User: A loop proline sits in the site where my nanobody meets acylphosphatase from Fervidobacterium nodosum. What surrounds it?

Target: MLEVWKKWNVRGVVQGVGFRHFVKNVARAIGVRGYVKNEDDGSVTIVAGGNDEQIKELFRRIMEGNGWSYISDYDEIDLPKQEYKDFHVEF

Starting nanobody: EVQLVESGGGLVQPGGSLTLSCAASGSIFSDDIMAWYRQAPGKKRELVAGITSSGIADYADSVKGRFTISRDNAKNSVYLQMNSLRAEDTAVYYCAVLSLSNYSEIHWGQGTLVTVSS

Reply: Numbering each chain sequentially, that is target P80, flanked by binder I33, L47 and L98. Binder Y37 and W108 rest on target I77, while Y37 and D58 hydrogen-bond to the target backbone at D78 and K81, respectively. CDR3 also reaches target K7, Y35 and their neighbours. Every structure and binding effect here is computed, not measured.

User: If L98N and S104L were the only replacements, would binding remain the same?

Reply: No, it is predicted to decrease sharply. Binder L98 lies against target P80, and S104 hydrogen-bonds to target K7 and E39, but the variant has no reliable placement. Either putting a polar amide against proline or losing the serine hydroxyl could be responsible. The start remains the running best.

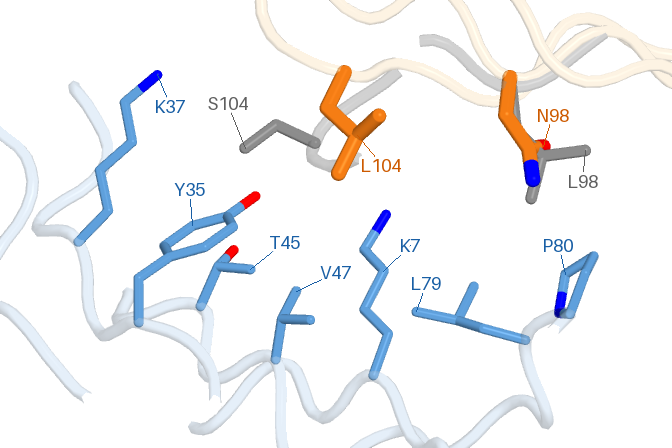
L98N and S104L on the earlier pose near target K7, L79 and P80, with old side chains gray, new ones orange and target residues blue. Only one of the repeated predictions is pictured each time, with dashes for its possible hydrogen bonds; a bond that most other predictions lack is treated as absent in the text.

User: What consequence do L100R and S104P have?

Reply: Essentially none for predicted binding, so neither is kept. Binder position 100 trades a backbone hydrogen bond with target Y84 for a bond to Q82. P104 loses target E39 but packs against Y35 and Y84, while binder Y103 loses several contacts. Gains and losses may cancel.

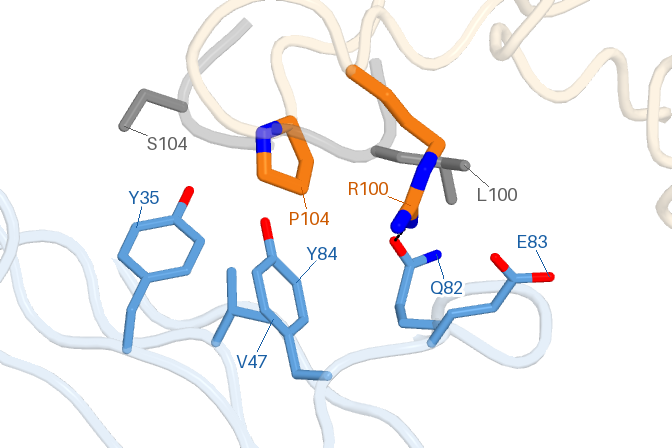
L100R and S104P near target Y35, Q82 and Y84, with the old binder laid onto the new pose.

User: Judge S104N: does binding drop?

Reply: No, predicted binding climbs. Binder N104 keeps the backbone bond to target K7 and exchanges E39 for a hydrogen bond to Y35 and packing on L79. Binder Y103 shifts from target Q82 to K37 and E90. The longer amide seems to suit this mixed polar and hydrophobic patch, and it joins the running best.

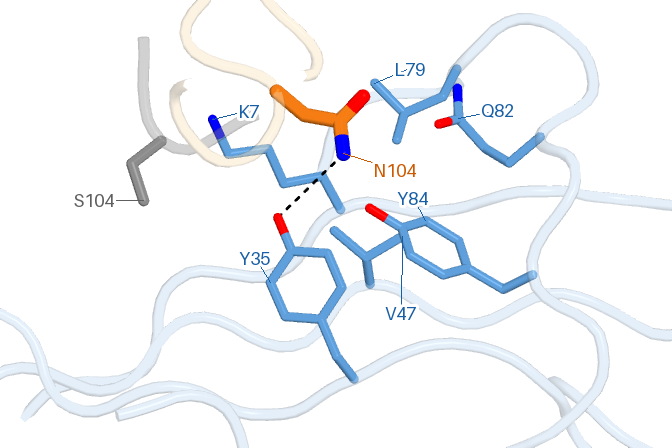
S104N near target K7, Y35 and L79, with the old binder laid onto the new pose.

User: Briefly, what is the expected effect of L100V with Y103V?

Reply: Little effect is expected, and neither is kept. Binder position 100 only grazes the target either way. Y103 packs against target Y35, K37 and E90, whereas valine merely brushes Y35, and binder D58 loses its bond to target K81. A new backbone bond from binder N104 to target Y35 may compensate.

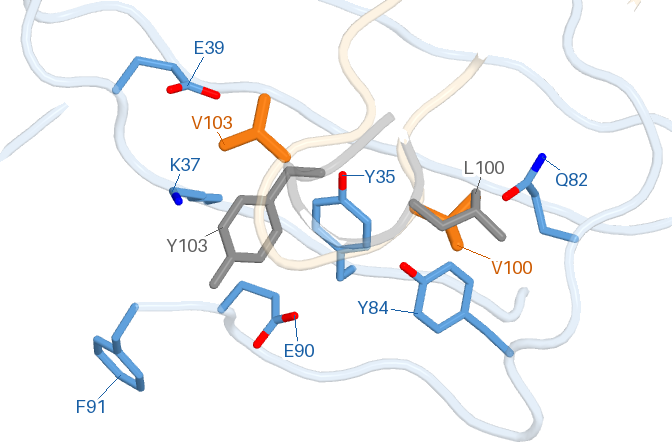
L100V and Y103V near target Y35, K37, Y84 and E90.

User: If G50W were the only difference from the running best, would binding remain the same?

Reply: No, modelled binding falls steeply, so glycine stays. Binder G50, in CDR2, just brushes target P80, and the variant cannot be placed with confidence. A bulky indole probably leaves no room for the target loop.

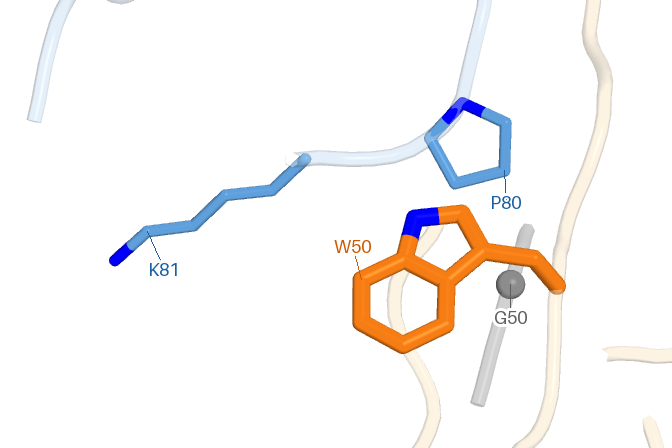
G50W beside target P80 and K81.

User: What do D58T and Y103L do to binding?

Reply: It is predicted to become much weaker, and both are discarded. Binder D58 bonds to the backbone of target K81, and Y103 lies against target Y35, K37 and E90. No dependable pose emerges for the variant, and this round cannot divide the blame.

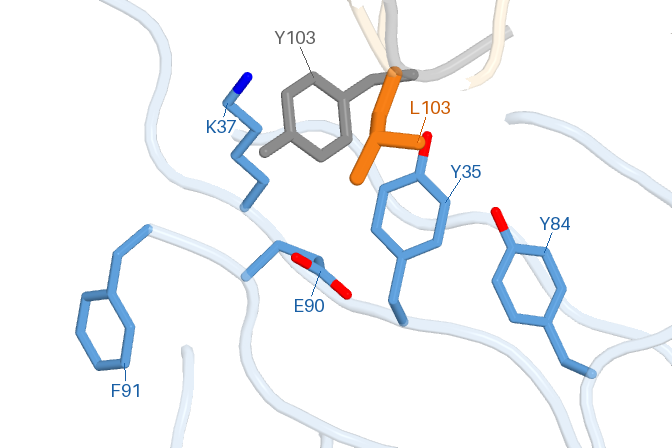
Y103L near target Y35, K37 and E90.

User: Judge D58M with N104F: does binding drop?

Reply: Yes, it drops heavily in the prediction, so neither is kept. Both replace hydrogen-bonding side chains with larger hydrophobic ones, at the binder positions facing target K81 and Y35, respectively. Lost bonds or crowding could explain why no convincing complex appears.

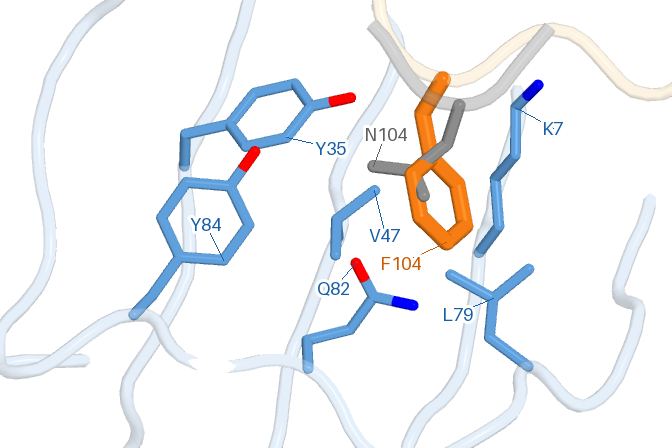
N104F on the earlier pose near target K7, Y35 and L79.

User: What should I expect from Y59T and I106L?

Reply: No appreciable effect is expected, and the running best stands. Binder position 59 has no lasting target contact either way. Leucine at 106 covers target I77 as isoleucine does, consistent with their similar size and chemistry. Binder D58 loses its bond to target K81 without evident cost.

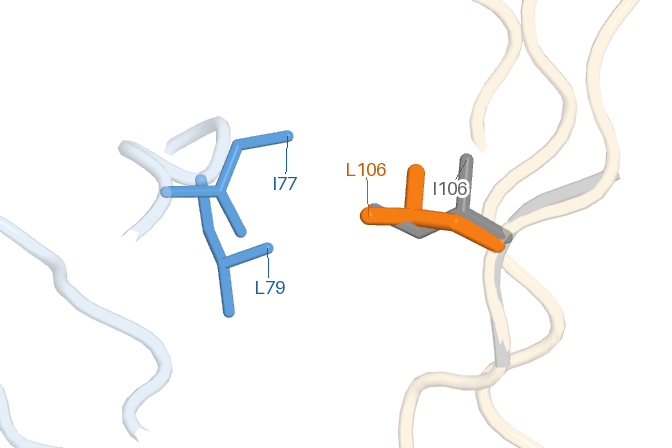
I106L beside target I77 and L79.

User: With S54D alone, would binding remain the same?

Reply: Yes, predicted binding stays about the same, and serine is retained. Neither residue at this CDR2 position steadily touches the target, so the added charge probably has no partner.

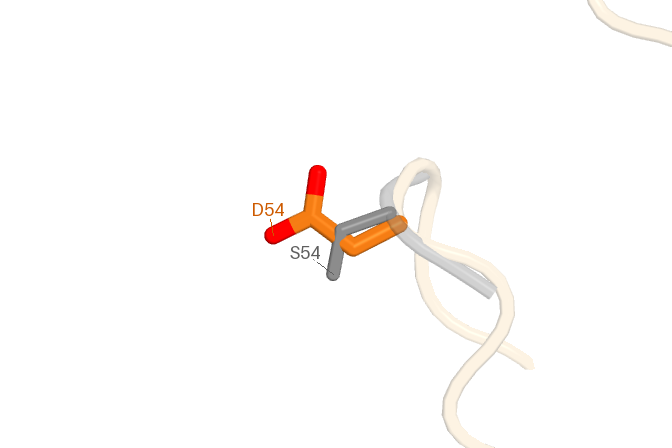
S54D, with no target residue close enough to draw.

User: What consequence does D58L have?

Reply: Computed binding becomes far weaker, so aspartate stays. Leucine's side chain cannot hydrogen-bond to the backbone of target K81, and the variant finds no trustworthy pose. Since other rounds lose that bond harmlessly, the trouble may be hydrophobic bulk beside a polar backbone.

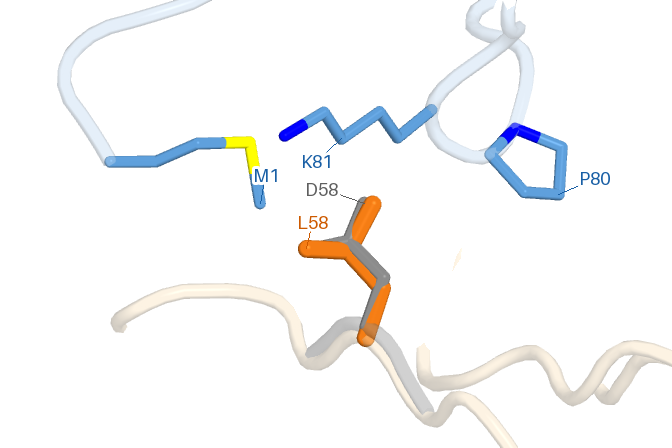
D58L on the earlier pose near target M1, P80 and K81.

User: Judge D58S: does binding drop?

Reply: No, predicted binding holds steady, and the running best is unchanged. Serine preserves the bond to the backbone of target K81, suggesting that a small polar group suffices without a negative charge.

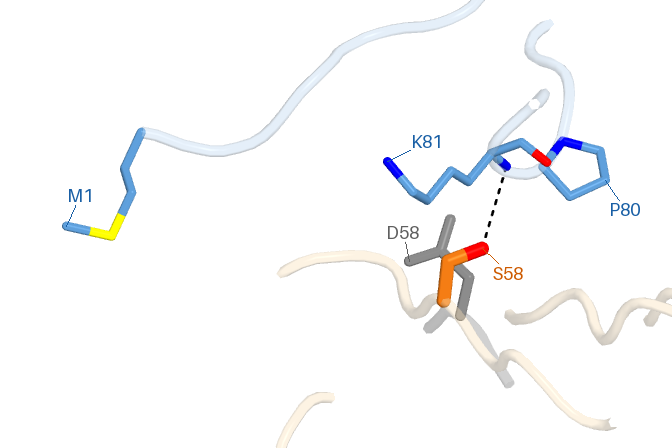
D58S near target M1, P80 and K81.

User: In short, what is the expected effect of F29S with N104S?

Reply: They are expected to diminish binding and are set aside. Binder position 29 has no steady target contact before or after. S104 makes backbone bonds to target K7 and Y35 but lacks asparagine's packing on L79, and binder Y103 stops packing on target Y35 and E90. That points to position 104, though this round does not isolate it.

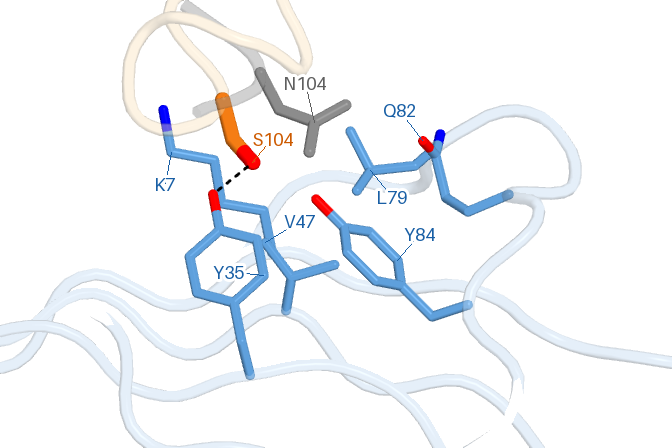
N104S near target K7, Y35 and L79.

User: If T52S and A57P were the only differences, would binding remain the same?

Reply: No, it is predicted to increase, and both enter the running best. Neither CDR2 position holds a target contact before or after, so contacts do not explain the gain. Proline might stiffen the backbone beside binder D58, but neither replacement can be credited alone.

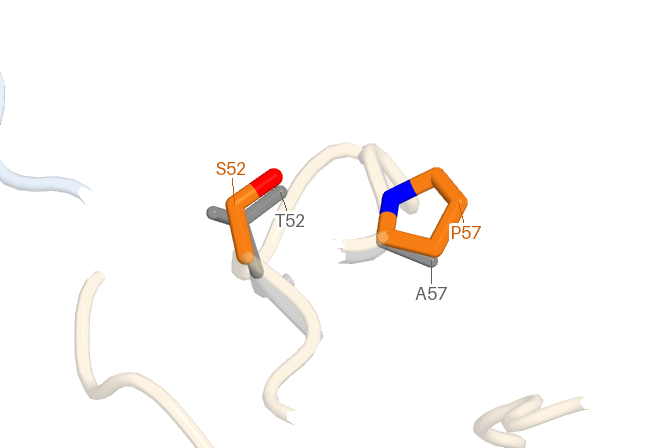
T52S and A57P, with no target residue close enough to draw.

User: What does N104S do by itself?

Reply: Modelled binding becomes weaker, so asparagine stays. Binder N104 here bonds to target K7, Y35 and Q82 and rests on L79. Serine instead meets target E39 and T45, while binder Y103 loses target K37 and E90. The amide appears to hold this stretch of CDR3 in a better position.

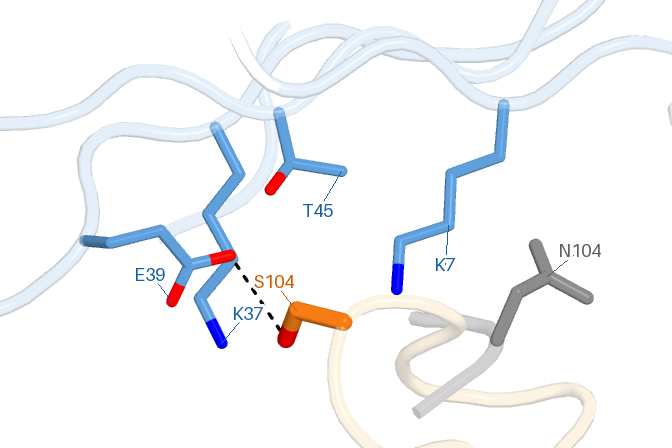
N104S near target K7, E39 and T45, with the old binder laid onto the new pose.

User: Judge L98I with L100R: does binding drop?

Reply: No, predicted binding climbs, and both are carried forward. Binder I98 keeps leucine's packing on target P80 but not L79, and R100 gives up a glancing contact with target Q82. These losses do not account for the improvement, and the two contributions cannot be separated.

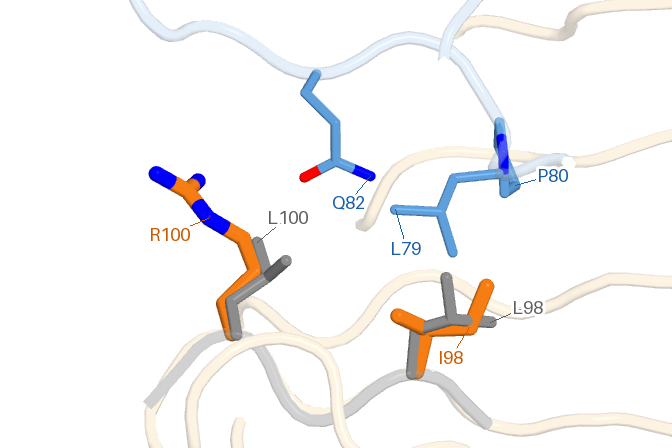
L98I and L100R near target L79, P80 and Q82.

User: What effect is expected from I98Q and N104V?

Reply: They are expected to diminish binding greatly, and neither is kept. Glutamine brings polarity to the binder position covering target P80, while valine removes the amide that bonds to target Y35 and Q82. Either might explain the lack of a credible pose.

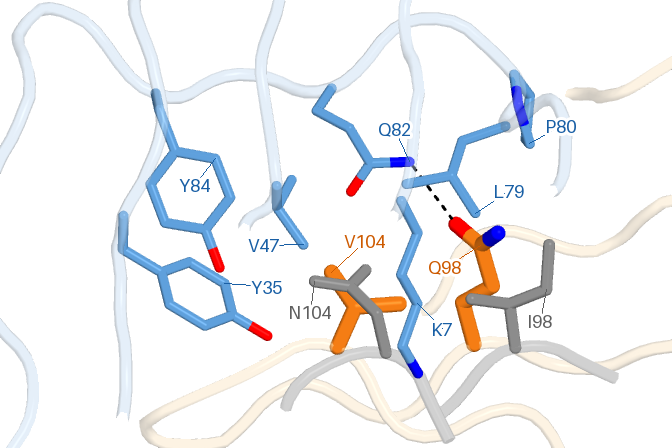
I98Q and N104V near target Y35, P80 and Q82.

User: Which design is best overall?

Reply: The one carrying T52S, A57P, L98I, L100R and S104N. Its predicted binding is far better than the start's, with moderate confidence in the modelled interface.

Final nanobody: EVQLVESGGGLVQPGGSLTLSCAASGSIFSDDIMAWYRQAPGKKRELVAGISSSGIPDYADSVKGRFTISRDNAKNSVYLQMNSLRAEDTAVYYCAVISRSNYNEIHWGQGTLVTVSS

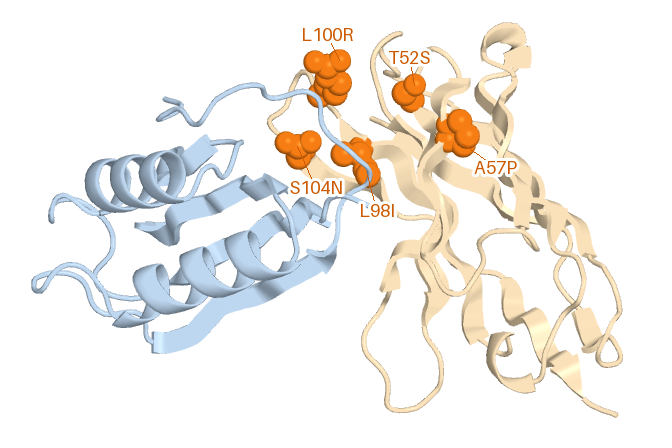
The whole final complex, with the target pale blue, the binder pale orange and side chains that differ from the start as orange spheres.

User: What does this target want from a binder?

Reply: The predictions favor hydrophobic cover for target P80, from binder I33, L47 and I98, and for target I77, from binder Y37, I106 and W108. They favor asparagine over serine at binder 104, reaching target K7, Y35, L79 and Q82. Binder Y37 bonds to the target backbone at D78, and aspartate or serine at binder 58 does so at K81. Binder Y103 adds packing, though valine is tolerated alongside L100V. The binder pairs S52 with P57 and I98 with R100 are favored for unclear reasons.

The predictions argue against tryptophan at binder 50 and leucine at 58. Polar amides at 98, threonine or methionine at 58, leucine at 103, and leucine, phenylalanine or valine at 104 also look risky, although each fares badly only as part of a pair.